Designing a minibinder against a GYD domain-containing protein from Verrucomicrobiota

Target sequence: MKRCITLLKFTEKGSAHIKESTSRAHAFDALAEKSGVKVEGQFWTIGHYDGALVLAADSEAKILHLLASLAALGNVRTETLQAFTDKEFVLRPPLGLDR

Starting binder: SYEELHRRLRKMSLEELMEAFREFARKNPEDEHIRNIFRDVIAFKFFGELEELSEEEREEVARFLLENFPGIKFPEELELVPKRYRSQ

Co-folded model of the target and the binder:
Amino acid sequence: MKRCITLLKFTEKGSAHIKESTSRAHAFDALAEKSGVKVEGQFWTIGHYDGALVLAADSEAKILHLLASLAALGNVRTETLQAFTDKEFVLRPPLGLDR
Amino acid sequence: SYEELHRRLRKMSLEELMEAFREFARKNPEDEHIRNIFRDVIAFKFFGELEELSEEEREEVARFLLENFPGIKFPEELELVPKRYRSQ
């Protein structure tokens, strides 16, 4: 299972049409499901970023294709972090650190 | 509501959506919010159906989106979108 946290920042176009952002998020959820990507979290945020997604799939390629589809609309820029649950973090290969 | 409209539009085929948009745009040229809902629904449905569409259908929808929604750019990662419509 591959998982990421994707941080979103509205472009000028995305900010101009923020009223549609919740309905756009529902359309994104439908695309994610069809693409084999589970949306584990979806947030609008305050601060440097404007939103956040938690995405999971059995391959990174599925997540990247979904994010490319989102980016095509020009409403957001994305920054993506590989993410692990506590269980996933414990099972991954050691970092070579004692703590 | 915008969410109700999204839900109704998502049930329509790409062909039906493109025809509905043409009618909507002719009657309501100034409604940016509904226009963006059509863009989102059509584009996301297109991306989800890329593998199921013929090459001719991909060409038609890609051209429709670019002609009607100038902010759309198809990244190279969307490999099934015809190459001449993808951008770096």

All structures and binding effects described here were predicted by computer, and none was measured.

Trial 1. The binder mutation Lys73→Met was predicted to be very harmful. Lys73, in a loop, had made a backbone-to-backbone hydrogen bond with target Ala72, whereas the variant could not be placed reliably on the target. Methionine has the same backbone groups, so that bond did not explain the result. The starting binder remained the working design.

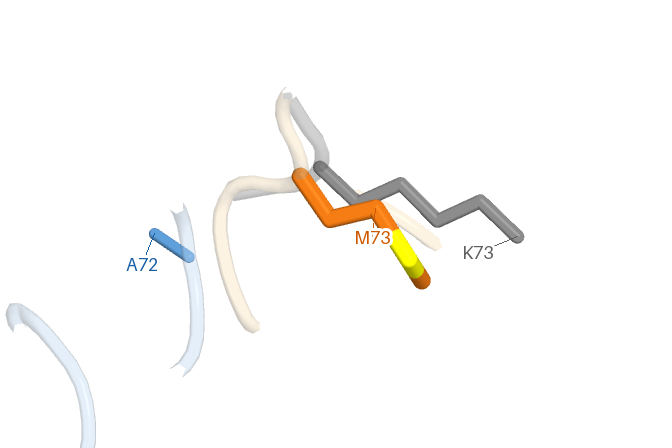
Lys73→Met near target Ala72, overlaid on the earlier pose, with the old side chain gray, the new one orange and target residues blue. Throughout, dashed lines are the polar contacts of just the one model drawn; the text follows the consensus of the predictions, so the two can differ.

Trial 2. Glu3→Asp was predicted to be harmless, though no real improvement. In the binder's first helix, Glu3 had rested against target Ser23 and His26. The shorter aspartate kept the negative charge and hydrogen-bonded to Ser23 instead, apparently an even exchange. The working design kept Glu3.

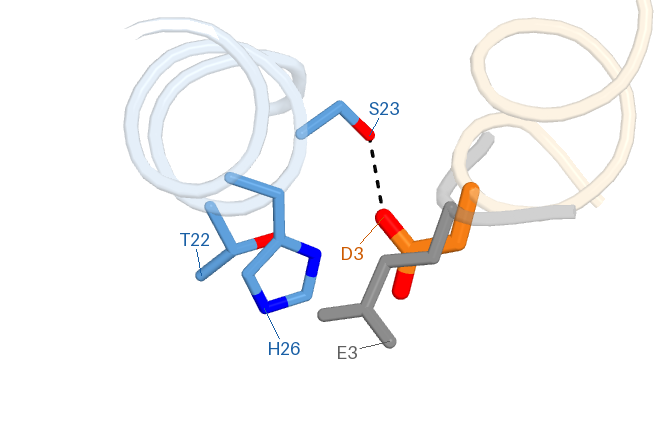
Glu3→Asp with target Thr22, Ser23 and His26.

Trial 3. Asn36→Gln with Phe47→Ile, both in the binder's third helix, was inferior by the score. Asn36 had hydrogen-bonded to target His17, and Phe47 had packed against target Leu31, Ser69 and Ala72. The binder now took a different pose, with Gln36 making no lasting contact and Ile47 lying against target Ala68. A longer amide or the loss of a broad ring could each have unsettled the original fit. Neither was kept.

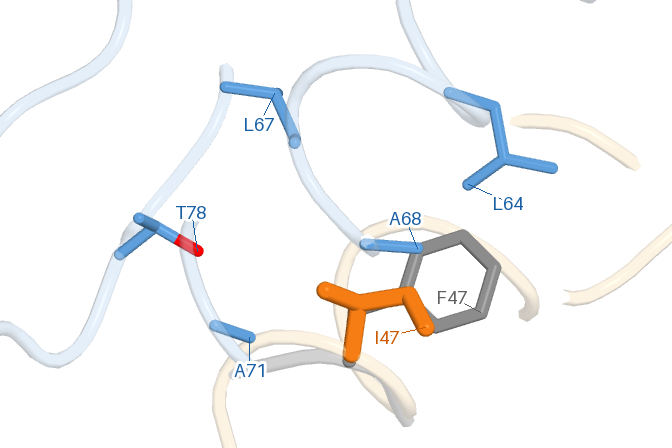
Phe47→Ile with target Leu64, Leu67, Ala68 and Ala71, the old binder overlaid on the new pose.

Trial 4. Together, Asp40→Ser and Gly48→Glu were predicted to do great harm. In the third helix, Asp40 had formed a salt bridge with target Arg24, and the backbone of Gly48 had hydrogen-bonded to target Lys34. No dependable pose emerged for the variant. Serine cannot supply the charge for a salt bridge, and glutamate adds bulk where there was no side chain, so either could have been responsible. Both were discarded.

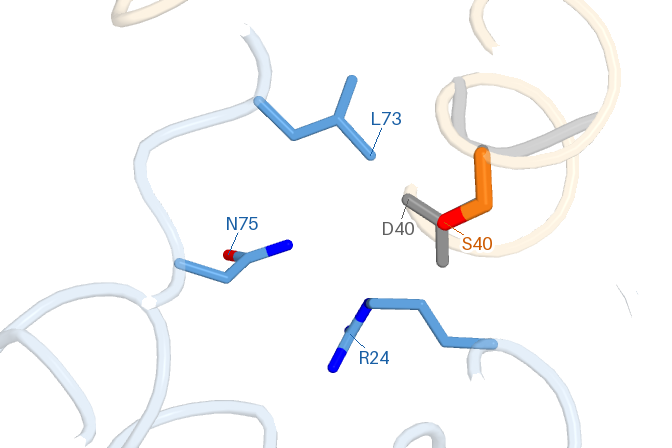
Asp40→Ser with target Arg24, Leu73 and Asn75, overlaid on the earlier pose.

Trial 5. By the score, Leu50→Lys was far inferior to the working design. Leu50, in the third helix, had only grazed target His65, yet the lysine variant had no reliable placement. So faint a contact did not account for the loss. The leucine may have supported the binder's own hydrophobic packing, and it was retained.

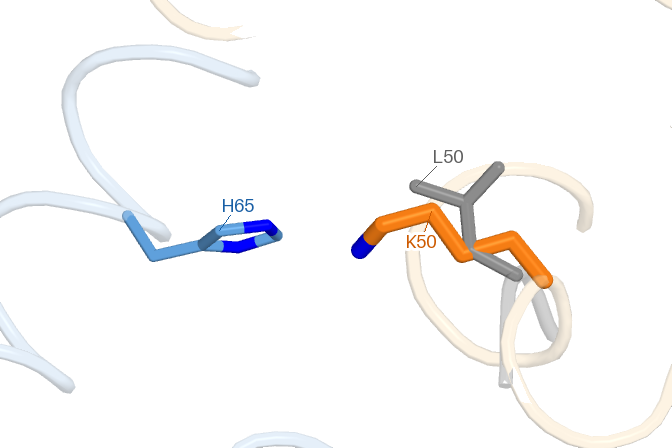
Leu50→Lys beside target His65, overlaid on the earlier pose.

Trial 6. The pair Arg39→Val and Lys73→Arg was superior by the score. Arg39, in the third helix, had hydrogen-bonded to target Asn75, but it also held a positive charge close to target Lys13 and Arg24. The small, neutral valine merely brushed target Leu73. Binder Arg73 preserved the loop's positive charge and its backbone bond to target Ala72, while binder His6 gained contact with target Ala27. Relief of charge repulsion plausibly outweighed the lost hydrogen bond, although neither mutation was tested alone. This variant became the working design.

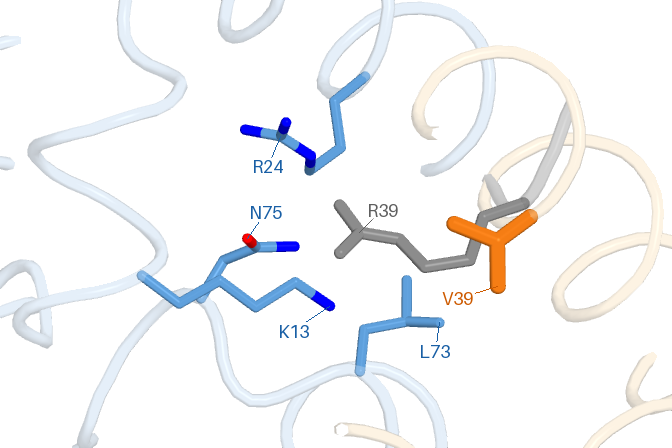
Arg39→Val with target Lys13, Arg24, Leu73 and Asn75.

Trial 7. Combining Glu32→Thr with Leu78→Thr was predicted to be very harmful. Glu32, in the third helix, had only lightly met target His17, whereas the loop residue Leu78 had packed against target His65, Ala68 and Ser69. The variant could not be positioned with confidence. Shortening the leucine and making it polar seemed the likelier cause, but the pair could not establish that. Both were dropped.

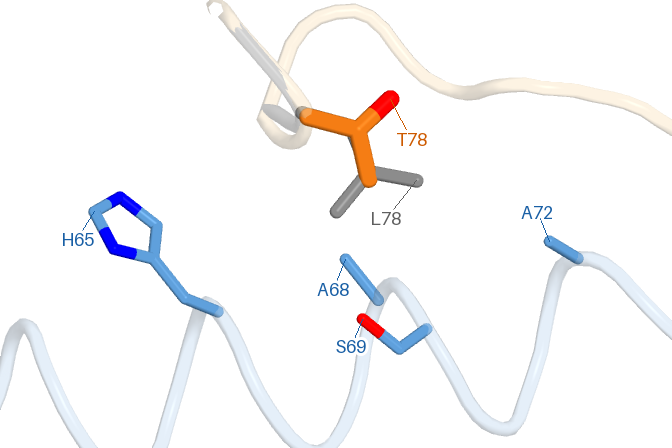
Leu78→Thr with target His65, Ala68, Ser69 and Ala72.

Trial 8. His6→Ser was predicted to be helpful. In the first helix, His6 had packed against target Ser23 and Ala27 and hydrogen-bonded to the Ser23 backbone. Serine scarcely reached Ser23, but binder Arg10 gained packing against target His26 and Ala27, and binder Glu77 against target Ala68. Removing the ring may have let the binder settle better, so that a local loss brought gains elsewhere. Ser6 joined Val39 and Arg73 in the working design.

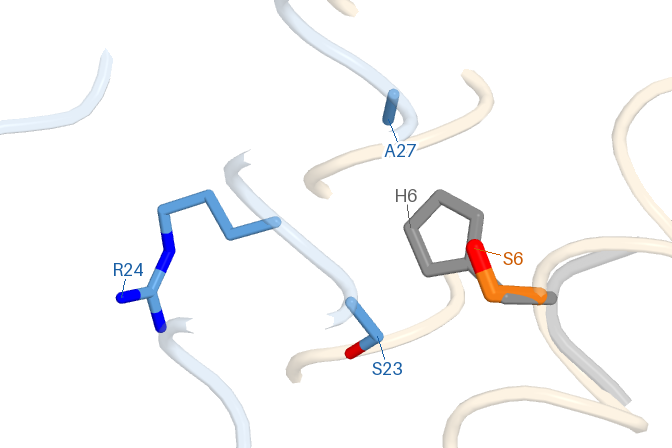
His6→Ser with target Ser23, Arg24 and Ala27.

Trial 9. Phe44→Met gave a design inferior by the score. From the third helix, Phe44 had reached into a hydrophobic patch formed by target Ala27, Phe28, Leu31, Leu70 and Leu73. Methionine kept most of these contacts but lost Leu70. A flexible, narrow chain probably filled the patch less completely than a rigid aromatic ring, and Phe44 stayed.

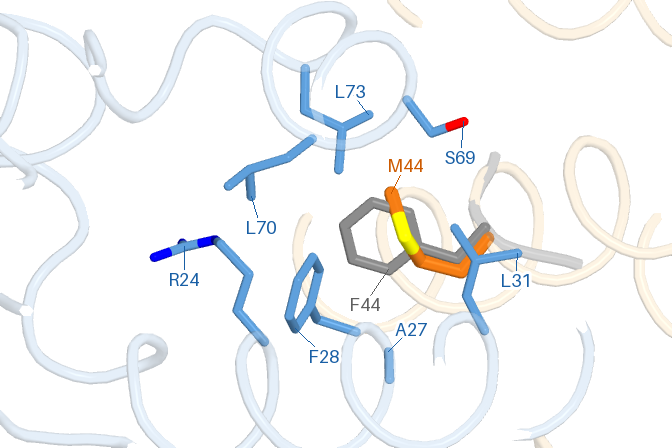
Phe44→Met with target Ala27, Phe28, Leu31, Leu70 and Leu73.

Trial 10. Leu78→Tyr was far inferior by the score. Tyrosine still packed against target His65 and Ser69, and it added hydrogen bonds to Ser69 and the His65 backbone, but it lost leucine's contact with target Ala68. Elsewhere, binder Asn36 parted from target Glu20, binder Pro75 from target Ala72, and binder Glu77 from target Ala68. The larger ring seemingly displaced the loop, at a cost its hydrogen bonds did not repay. It was not kept.

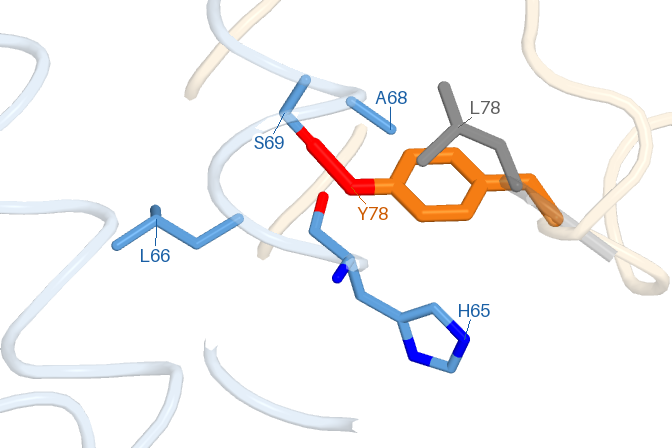
Leu78→Tyr with target His65, Leu66, Ala68 and Ser69.

Trial 11. For Leu78→Ala, the predicted effect was very harmful. Alanine held none of leucine's contacts with target His65, Ala68 and Ser69, and binder Pro75 and Glu77 again lost their packing. Taken with the threonine and tyrosine variants, this suggested that a hydrophobic side chain of leucine's size seated the surrounding loop. Leu78 remained.

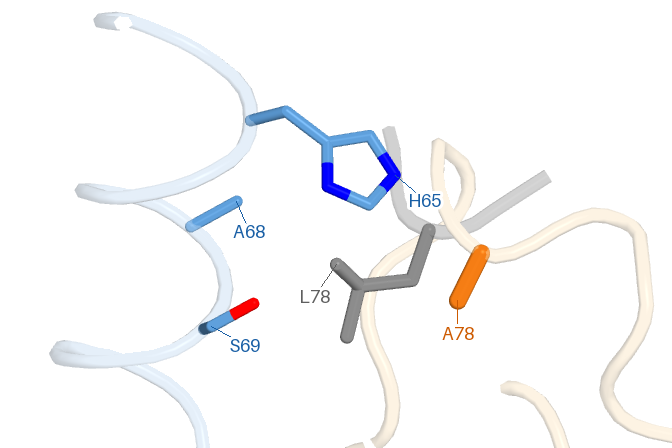
Leu78→Ala with target His65, Ala68 and Ser69.

Trial 12. Phe47→Gln with Leu50→Ile was far inferior by the score, and no trustworthy pose was found. Glutamine put a polar amide in place of the ring that had covered target Leu31, Ser69 and Ala72. Isoleucine kept position 50, beside target His65, hydrophobic, but its branching near the backbone suits a helix less well. Their effects could not be separated, and neither was carried forward.

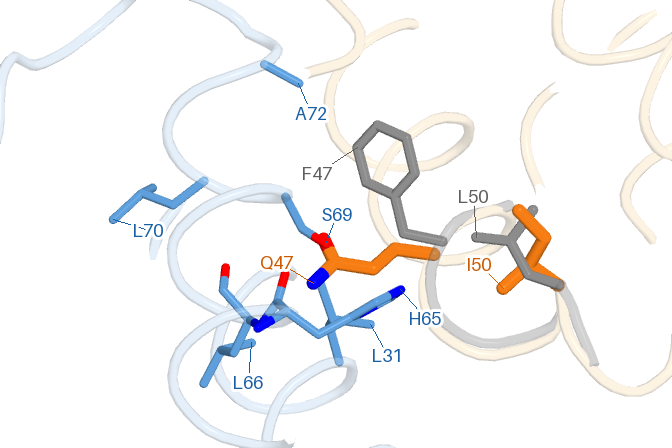
Phe47→Gln and Leu50→Ile with target Leu31, His65, Ser69 and Ala72, overlaid on the earlier pose.

Trial 13. Great harm was predicted for Asn36→Met with Phe47→Trp. In the working design, Asn36 lay against target His17 and Glu20, and Phe47 against target Leu31, Ser69 and Ala72. The variant's placement was uncertain. Methionine may have suited its polar neighbors poorly, or tryptophan, although aromatic, may have been too large for the space. Both were set aside.

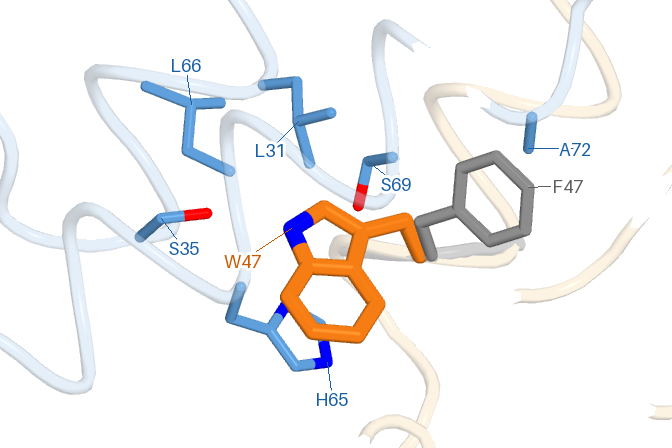
Phe47→Trp with target Leu31, Ser35, Ser69 and Ala72, overlaid on the earlier pose.

Trial 14. The variant carrying Ala43→Tyr and Ile72→Ser was far inferior by the score. Binder Ala43, in the third helix, and Ile72, in the loop, had both packed against target Leu73, and no reliable complex was modelled after the change. Tyrosine could have crowded that leucine, while serine would have withdrawn hydrophobic cover from it. The working design was unchanged.

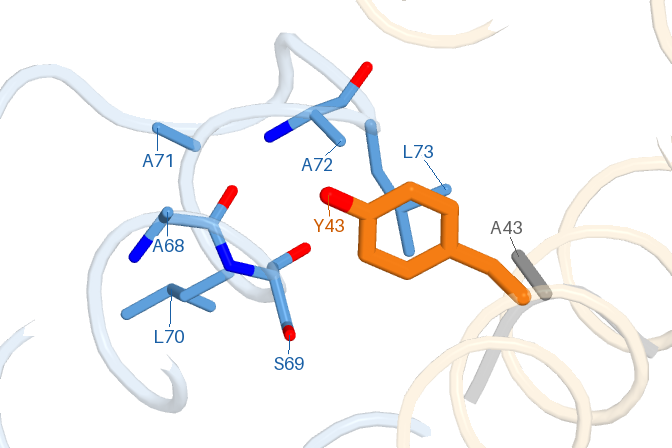
Ala43→Tyr with target Ser69, Leu70, Ala72 and Leu73, overlaid on the earlier pose.

Trial 15. Glu3→Arg together with Asn36→Tyr was predicted to be very harmful. Glu3 had hydrogen-bonded to target His26, and Asn36 had sat against target His17 and Glu20. The binder moved to another pose, where Arg3 had no steady partner and Tyr36 packed against target Glu60, Ile63, Leu64, Thr80 and Gln82. The charge reversal or the bulky ring may have disfavored the original site, and contacts on a different surface did not compensate. Neither was adopted.

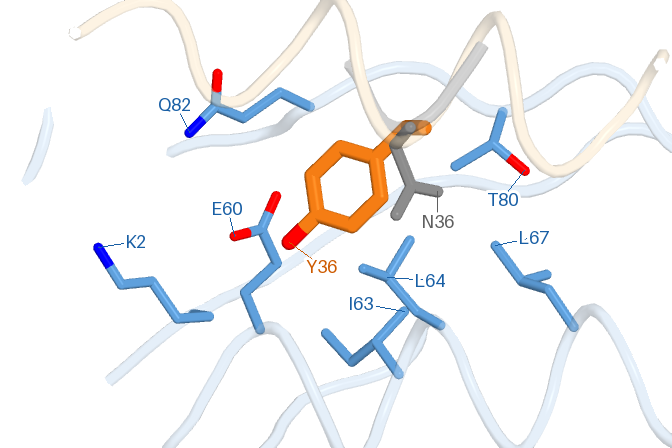
Asn36→Tyr with target Glu60, Ile63, Leu64, Thr80 and Gln82, the old binder overlaid on the new pose.

Trial 16. By the score, Ile37→Gln was inferior. Ile37, in the third helix, had packed against target Glu20, whereas glutamine only skimmed target Ser23. Even a charged residue such as glutamate has a nonpolar stretch, which isoleucine probably covered better than a flexible polar chain could. Ile37 was retained.

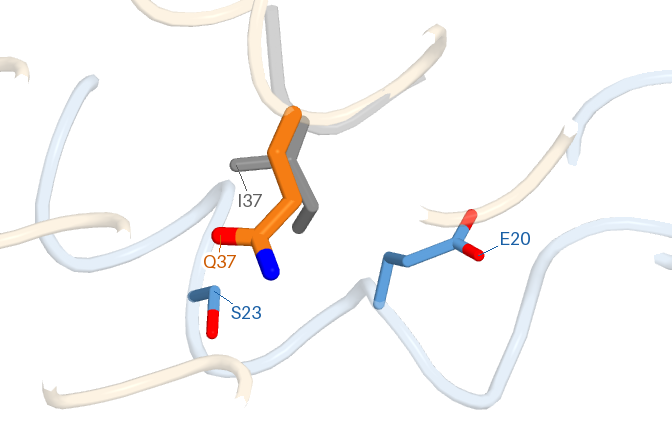
Ile37→Gln with target Glu20 and Ser23.

Trial 17. Gly48→Glu with Ile72→Gln was predicted to do great harm. Binder Gly48 had lightly touched target Leu31 and Lys34, and binder Ile72 had packed against target Leu73. The variant found no dependable pose. As in trials 4 and 14, added bulk at position 48 or polarity at position 72 was a plausible cause, but neither was ever tested alone. Both were discarded.

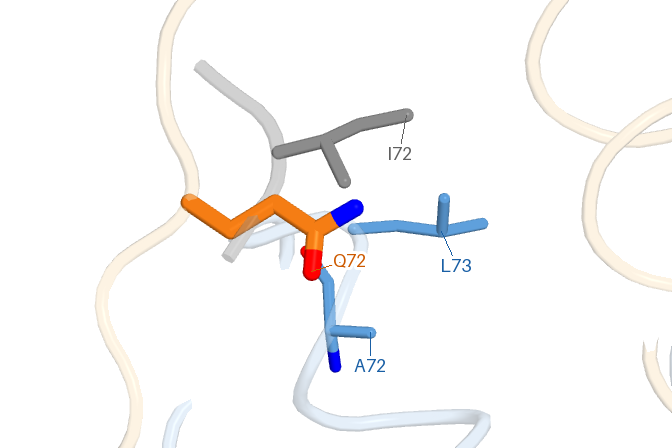
Ile72→Gln with target Ala72 and Leu73, overlaid on the earlier pose.

The best design overall was the working design from trial 8, carrying His6→Ser, Arg39→Val and Lys73→Arg. It was far superior to the starting binder by the score, and its interface was predicted with confidence.

Final binder: SYEELSRRLRKMSLEELMEAFREFARKNPEDEHIRNIFVDVIAFKFFGELEELSEEEREEVARFLLENFPGIRFPEELELVPKRYRSQ

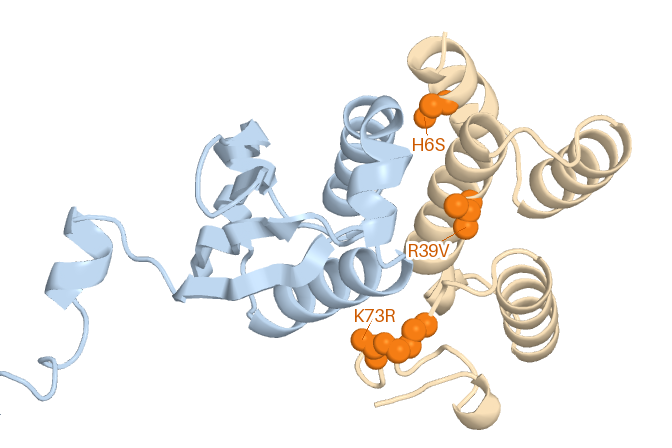
The final complex, with the target pale blue, the binder pale orange and the side chains that differ from the start as orange spheres.

For this target, the predictions favored a hydrophobic center on the binder's third helix. Phe44 covered the patch around target Phe28, Leu31, Leu70 and Leu73, and Phe47 lay beside it over target Leu31, Ser69 and Ala72. A small Ala43 and a nonpolar Ile72 met target Leu73. In the loop, Leu78 fitted against target His65, Ala68 and Ser69, where both a smaller and a larger residue fared much worse.

Around this center, the favored design paired binder Asp40 with target Arg24 and binder Glu52 with target Lys34. Binder His33, Asn36 and Ile37 gathered around target Glu20, and the backbone of binder Arg73 bonded to target Ala72. In the first helix, either acidic residue served at position 3, and a small serine was preferred to histidine at position 6.

The predictions argued against methionine at binder positions 44 and 73, glutamine at 37 and lysine at 50. On the weaker evidence of paired mutations, they also discouraged a positive charge at 39 near target Lys13 and Arg24, bulk at 36, 43 or 48, polarity at 72, and replacing Asp40 or Phe47.